Client: What is the target, and where does the binder sit?

Consultant: It is a DUF2513 domain-containing protein from Chromobacterium. The binder, an antibody Fv, covers a mostly helical patch and adjoining loops. Every structure and binding effect here is a prediction, made by evaluating modelled interfaces.

Client: The target sequence is: MRRSKTVIKAMLQGIVKADGGNEKEVRTFIAEKTGAGTEEQDFHFALLEEAGFLSSRADGGPMRLAMGVTYTLTWKGHDLLDDLEASPLF

The starting antibody is: VH: QVQLQESGAELVRPGASVKLSCKASGYTSPLSAVNWVKQRPGQGLEWIGNILPWDDETNYNQKFKDKATLTVDKSSNTAYIQLSSPTSEDSAVYYCTRWVEDTNYWGQGTTLTVSA VL: DIQLTQSPALMSASPGEKVTMTCSASSSVSDVYWYQQKPRSSPKPWIYLTSSLESGVPARFSGSGSGTSYSLTISSMEAEDAATYYCQQNDSFPRTFGGGTKLELK

Folding the sequences together gives this model.
């Protein structure tokens, strides 16, 4: 599975726009904007978190299962979103 | 609680463009797309496409790209599907649906009859 | 496009019987979603994310599967369960539905 700028852009946009970075709202937005399913989303979340573009906080669980996961963009994550939004052909 | 109210049944002649509506009530988010689904009599379900109120971007099933035009009026929380050059193949029930997190909401459906 | 094939297209079950129907995808998907539809009604979301029951769905329903093979099971058929069941994938555009399994009360 390869990185998708379309999925990454939607992820960063969804995290900024969702109420408090709520995972369910973010993942629903990614799916409706790009068509990406859970496995593709998981791949990108793992890559972006490892690379330091976003962070997650789980309330009582290790996974995104109805455990109250929230996402936030790091400084680098905001820079990446700005770059992606400035590119008309991403 | 979200409710989706679709417009009433339509009877049209072939070739006369038709526009169906789907009004949302209750809390909705501009991040929540409006999806449209077609069901011909006695047949299964086909996804037509969606529109995101946030940025008006659309995703079309290629089968319907030249048939359907999706729009949204954010001030009235109403989504529209316009069907160009209707034929008997377009006679169906048209549903609007929205996902709010993990919850999927459906309208009651609009029956379109295209009579020769 | 990811094609979903539901089997059987039509089946009957007596009250109390165990019912199992399947949904096969032409390529691997993360999850499937199930809908129940009765005549003259809109489809009702029934099972989401393969195995999670929607609010109000009786506990006799269950969903399972992974990859390309998914199923919906009713542990003990009741008269109200007679309906058509559709599966759907949300892994790619276009979104696609299975052709449906019509379940009749015997």

Numbering is sequential along each chain. Antibody residues are marked HC or LC, for heavy or light chain, and unmarked residues are the target's.

In the first trial, can HC A33V with HC N59D be regarded as beneficial?

Consultant: No, the pair is predicted to be highly detrimental. HC Ala33 in CDR-H1 lies against Glu32, and HC Asn59 in CDR-H2 hydrogen-bonds to the backbone of Glu32 and Lys33. The variant has no reliable pose. Valine may crowd the site, and aspartate cannot donate a hydrogen bond, but their effects cannot be separated.

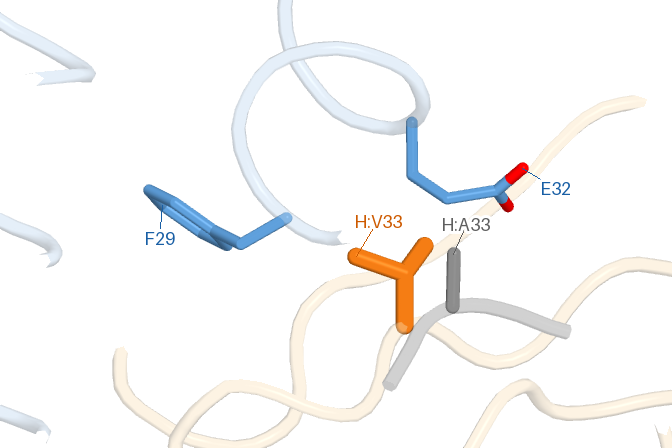
HC A33V near target Phe29 and Glu32, with the old side chain gray, the new one orange and target residues blue. Each close-up shows one of several predicted models, with close polar atoms joined by dashes; the text goes by what most predictions agree on, which may be fewer bonds.

Client: I'm curious whether HC E57D leaves the target bound more firmly than the starting design does.

Consultant: Yes, more firmly in the prediction, so it becomes the working design. This CDR-H2 residue keeps its salt bridge to Lys33, and LC Phe93 gains contact with Glu32. The shorter acid may hold the bridge with less flexibility.

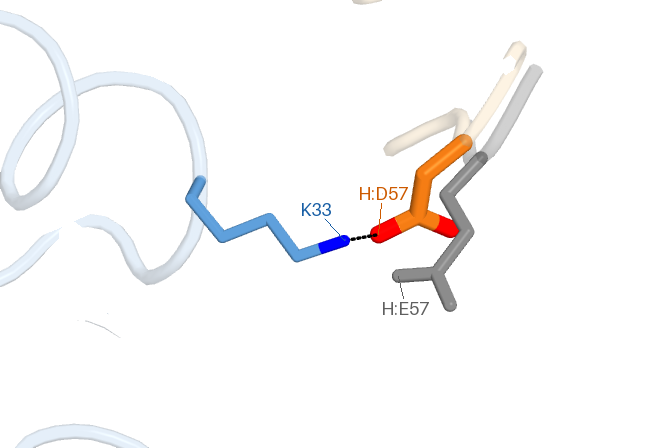
HC E57D beside target Lys33.

Client: Is the working design improved by HC L31Y?

Consultant: It appears not; predicted binding hardly changes. HC Leu31 in CDR-H1 nestles among Lys17, Ala18, Glu25 and Phe29. Tyrosine gives up Glu25 but hydrogen-bonds to the Lys17 backbone. HC Tyr27 gains a bond to Glu25, while HC Glu101 loses its bond to Thr28. These exchanges may cancel, and leucine stays.

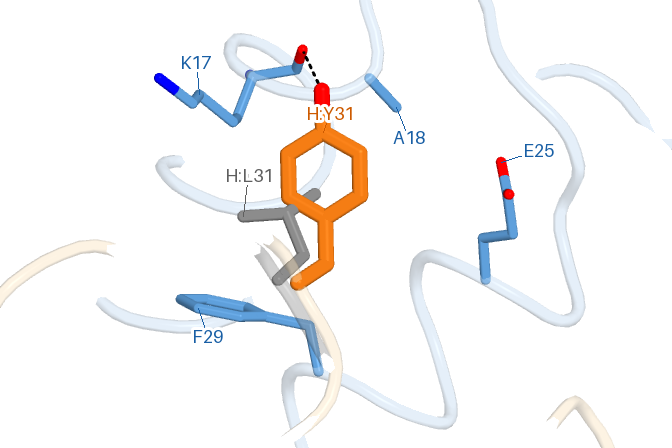
HC L31Y among target Lys17, Ala18, Glu25 and Phe29.

Client: Summarise the consequence of HC L31Y with HC L52F.

Consultant: Reduced binding is predicted. HC Leu52 in CDR-H2 rests on Phe29 and Lys33, and phenylalanine adds Glu32. But the tyrosine keeps only Lys17, and HC Glu101 loses Lys24 and Thr28. Two larger rings may disturb the fit.

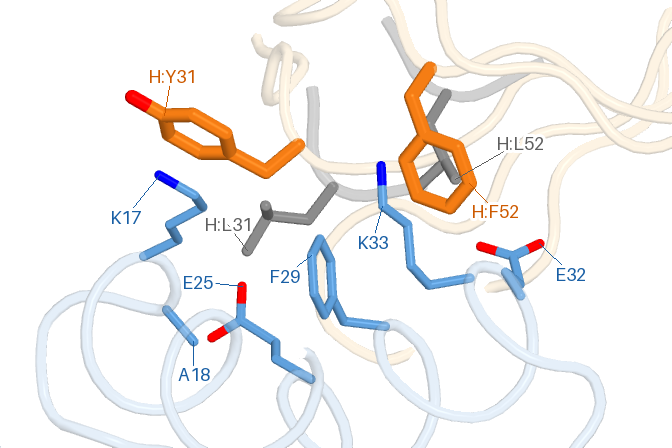
HC L31Y and HC L52F with target Lys17, Ala18, Glu25, Phe29, Glu32 and Lys33.

Client: Can HC N59D with LC N90I be considered beneficial?

Consultant: No, it is predicted to be very harmful, and no dependable pose emerges. LC Asn90 in CDR-L3 only grazes the Gly35–Gly37 loop. Both trials with HC N59D fare badly, suggesting that its backbone bonds matter, though neither isolates it.

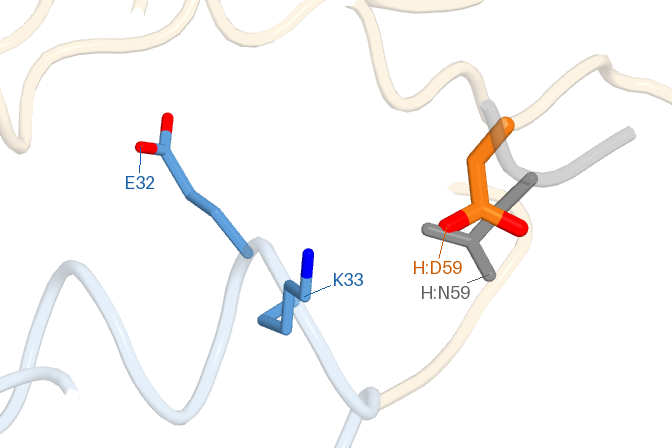
HC N59D beside target Glu32 and Lys33.

Client: Would HC L31F with LC R95L hold the target more firmly?

Consultant: No, far less firmly in the model, which finds no convincing pose. LC Arg95 in CDR-L3 hydrogen-bonds to the backbone of Ala31 and Gly35, which a leucine side chain cannot do. The ring at HC position 31 may also contribute.

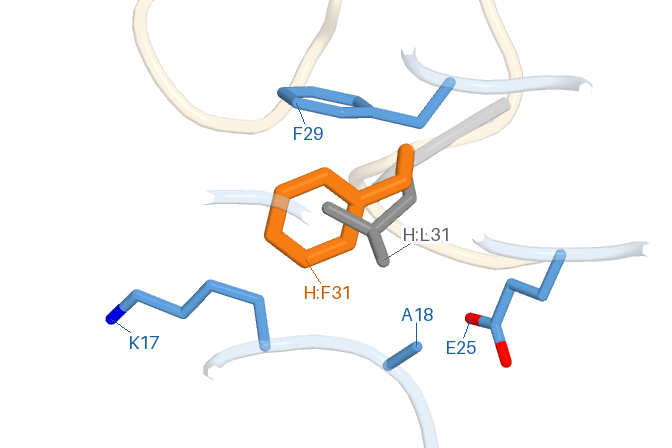
HC L31F laid onto the earlier design's pose, near target Lys17, Ala18, Glu25 and Phe29.

Client: Is the binder improved by HC W54Y with HC V100I?

Consultant: It appears so; predicted binding improves, and both edits join the working design. In CDR-H2, tyrosine covers Gln13, Lys17 and Phe29 just as tryptophan does. HC position 100 in CDR-H3 has no persistent target contact with either residue. The contacts do not explain the gain, and neither edit can take sole credit.

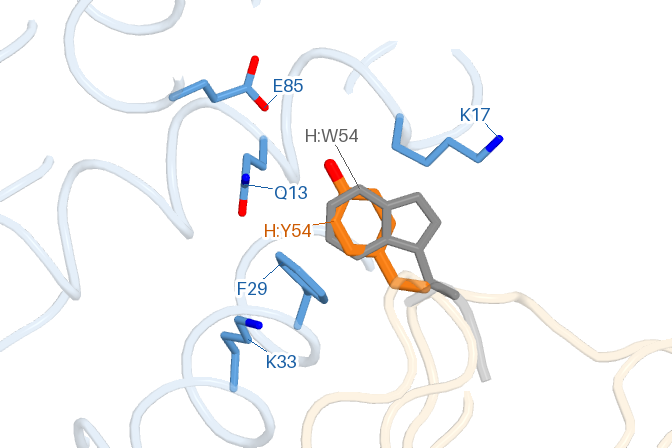
HC W54Y with target Gln13, Lys17, Phe29, Lys33 and Glu85.

Client: What is the consequence of HC L31Y with HC L52F on this working design?

Consultant: Greatly reduced binding is predicted. HC Tyr31 again keeps only Lys17, while phenylalanine touches the same residues as HC Leu52, which now include Glu32. HC Tyr54 gains a bond to Lys33 but leaves Gln13, and HC Ser29 loses its bond to Glu25. The added bulk seems to displace neighbours.

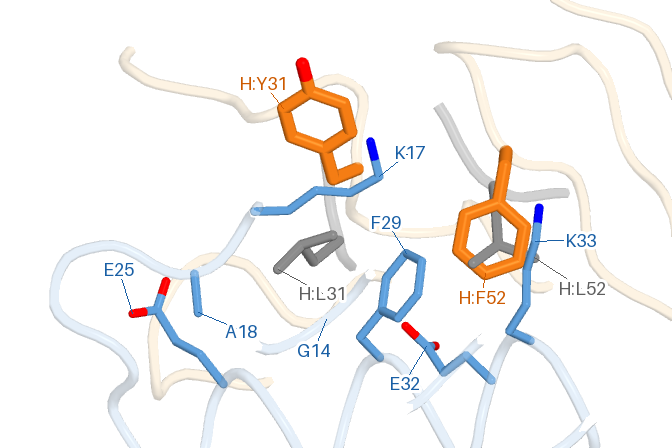
HC L31Y and HC L52F with target Gly14, Lys17, Ala18, Glu25, Phe29, Glu32 and Lys33.

Client: Can HC L52F alone be regarded as beneficial?

Consultant: No, it is predicted to be strongly detrimental. The ring still meets Phe29, Glu32 and Lys33, and HC Trp99 gains Thr28, but HC Tyr54 loses Gln13 and HC Glu101 loses Lys24 and Thr28. This space seems shaped for leucine.

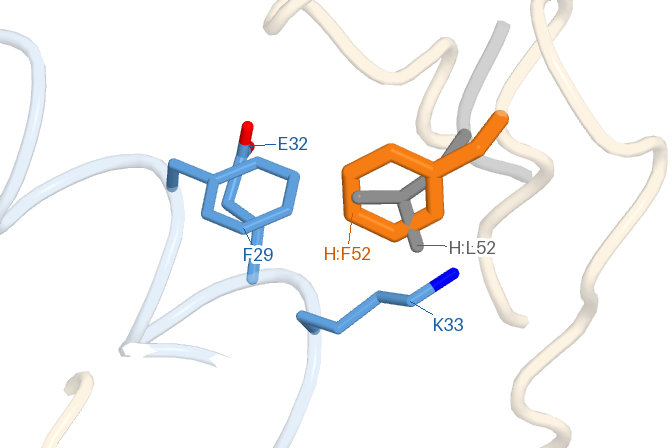
HC L52F against target Phe29, Glu32 and Lys33.

Client: I'm curious whether HC L31Y alone now gives a firmer hold.

Consultant: No, a much weaker one is predicted. Tyrosine keeps Lys17 and Phe29 but loses Ala18 and Glu25. Hydrogen bonds from HC Ser29 to Glu25 and HC Asn59 to Glu32 also disappear. The same edit is neutral before HC W54Y and HC V100I, so tolerance for it apparently depends on the surrounding residues.

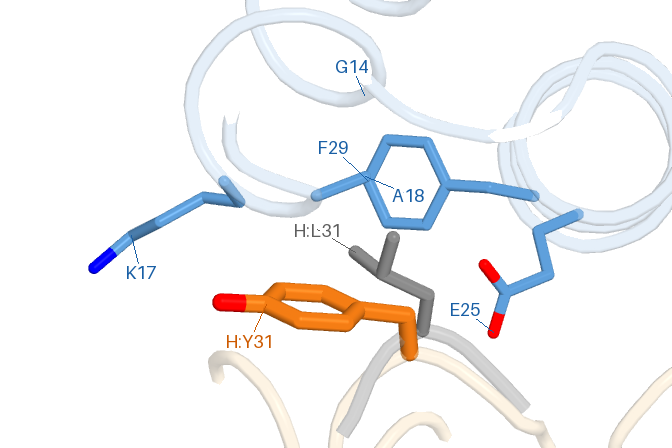
HC L31Y with target Gly14, Lys17, Ala18, Glu25 and Phe29.

Client: Is the design improved by HC L31Y with HC S32H?

Consultant: It appears not; predicted binding worsens sharply. HC Ser32 in CDR-H1 has no lasting target contact, whereas histidine hydrogen-bonds to Glu25. However, HC Ser29 loses its own bond there, and the tyrosine retains only Lys17. The new bond looks like an exchange with little to offer.

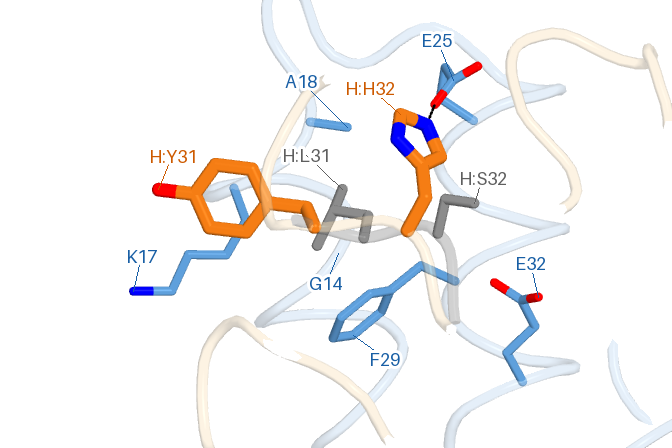
HC L31Y and HC S32H with target Gly14, Lys17, Ala18, Glu25, Phe29 and Glu32.

Client: Summarise the effect of HC S32H with HC L52F.

Consultant: Much reduced binding is expected. Histidine again bonds to Glu25, while HC Ser29 and HC Leu31 lose it. Phenylalanine keeps leucine's partners, but HC Tyr54 leaves Gln13. Since HC L52F is costly alone, the histidine's own effect is unclear.

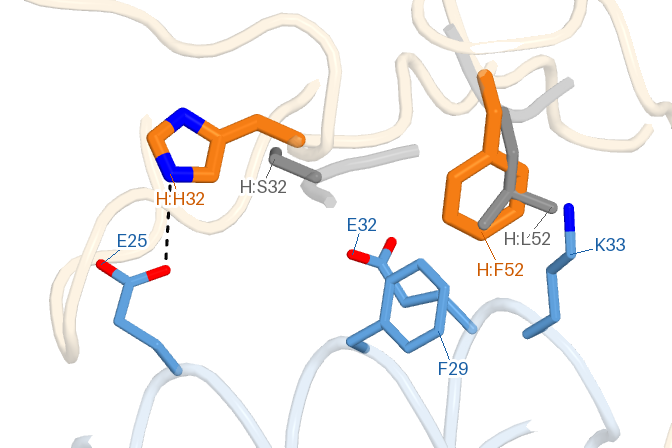
HC L52F and HC S32H with target Glu25, Phe29, Glu32 and Lys33.

Client: Can HC L52I be counted as beneficial?

Consultant: No, it is predicted to be detrimental. Isoleucine keeps Phe29 and Lys33 but misses Glu32, and HC Tyr54 loses Gln13. It is the same size as leucine but branches closer to the backbone, so shape probably matters as well as bulk.

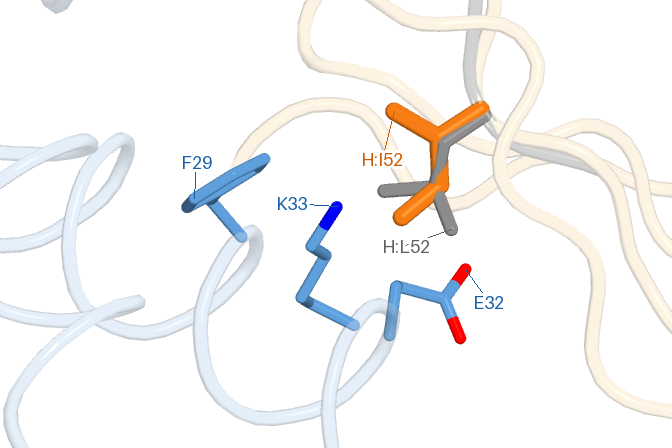
HC L52I against target Phe29, Glu32 and Lys33.

Client: Does HC D102Y with LC R95H leave the target more firmly bound?

Consultant: No, far less firmly, by prediction. HC Asp102 in CDR-H3 forms a salt bridge with Lys24, which tyrosine merely leans on. Histidine loses arginine's hold on Ala31 and Gly35, and LC Ser92 loses its backbone bond to Gly35. Either edit could account for the drop.

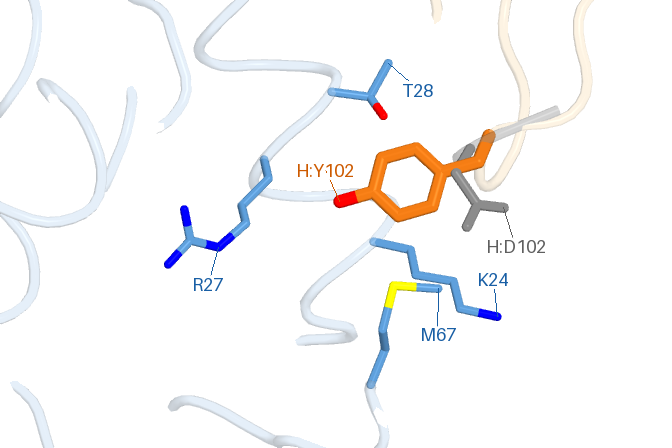
HC D102Y with target Lys24, Arg27, Thr28 and Met67.

Client: Is the binder improved by LC F93Y?

Consultant: It appears not; predicted binding falls steeply. LC Phe93 in CDR-L3 lies across Lys33, Thr34 and Gly35. Tyrosine adds only a hydroxyl, yet no credible pose results. Perhaps that polar group finds neither room nor a partner.

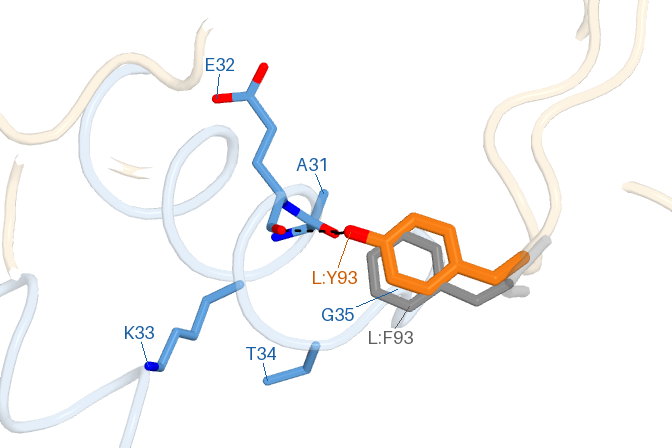
LC F93Y near target Ala31, Glu32, Lys33, Thr34 and Gly35.

Client: What is the binding consequence of HC Y54R with LC R95W?

Consultant: Greatly reduced binding is predicted, without a trustworthy pose. Arginine replaces the ring on Phe29 with a positive charge near Lys17, while tryptophan removes the arginine that grips the target backbone. Both are plausible causes.

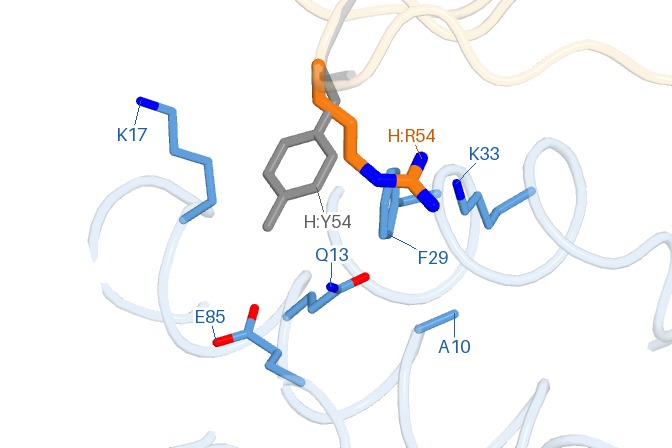
HC Y54R laid onto the earlier design's pose, with target Ala10, Gln13, Lys17, Phe29, Lys33 and Glu85.

Client: Can HC Y54F with HC D55S be regarded as beneficial?

Consultant: No, it is predicted to be severely detrimental, and the pose is uncertain. Phenylalanine keeps the ring but drops the hydroxyl, and serine cannot make HC Asp55's salt bridge to Lys33. The lost charge is a likely cause, though it is not isolated.

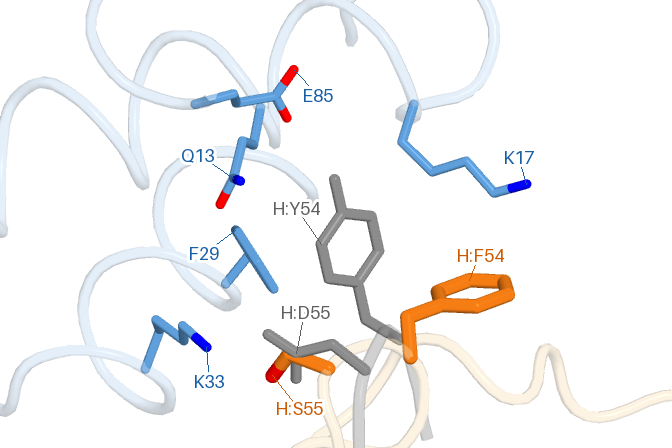
HC Y54F and HC D55S laid onto the earlier design's pose, with target Gln13, Lys17, Phe29, Lys33 and Glu85.

Client: Which design is best overall?

Consultant: The one carrying HC E57D, HC W54Y and HC V100I. It is predicted to bind far better than the start, with a confidently modelled interface.

Its sequence is: VH: QVQLQESGAELVRPGASVKLSCKASGYTSPLSAVNWVKQRPGQGLEWIGNILPYDDDTNYNQKFKDKATLTVDKSSNTAYIQLSSPTSEDSAVYYCTRWIEDTNYWGQGTTLTVSA VL: DIQLTQSPALMSASPGEKVTMTCSASSSVSDVYWYQQKPRSSPKPWIYLTSSLESGVPARFSGSGSGTSYSLTISSMEAEDAATYYCQQNDSFPRTFGGGTKLELK

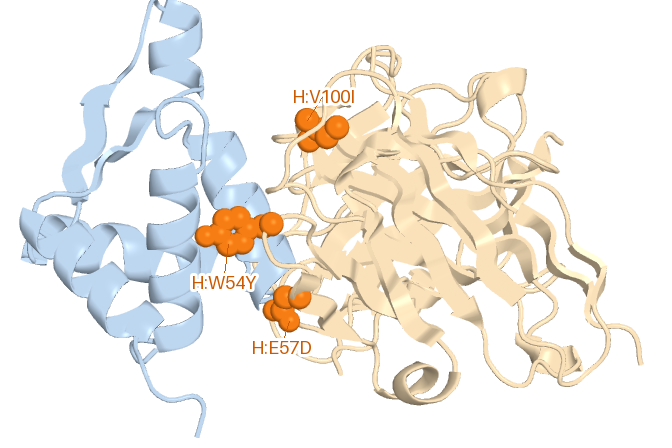
The final complex, with the target pale blue, the binder pale orange and side chains that differ from the start as orange spheres.

Client: What does this target want from a binder?

Consultant: The predictions favor closely fitted hydrophobic side chains around Phe29: HC Leu31, HC Leu52 and HC Tyr54. They favor acids facing the lysines, with HC Asp55 and HC Asp57 at Lys33 and HC Asp102 at Lys24. HC Asn35 bonds to Glu32, while HC Asn50, HC Asn59 and LC Arg95 supply hydrogen bonds to the backbone between Ala31 and Gly35, beside the nonpolar ring of LC Phe93.

They argue against rings at HC positions 31 and 52, isoleucine at HC position 52 and a hydroxyl on LC Phe93. Replacing HC Asn59, HC Asp55, HC Asp102 or LC Arg95 also looks risky, though that evidence comes only from paired edits.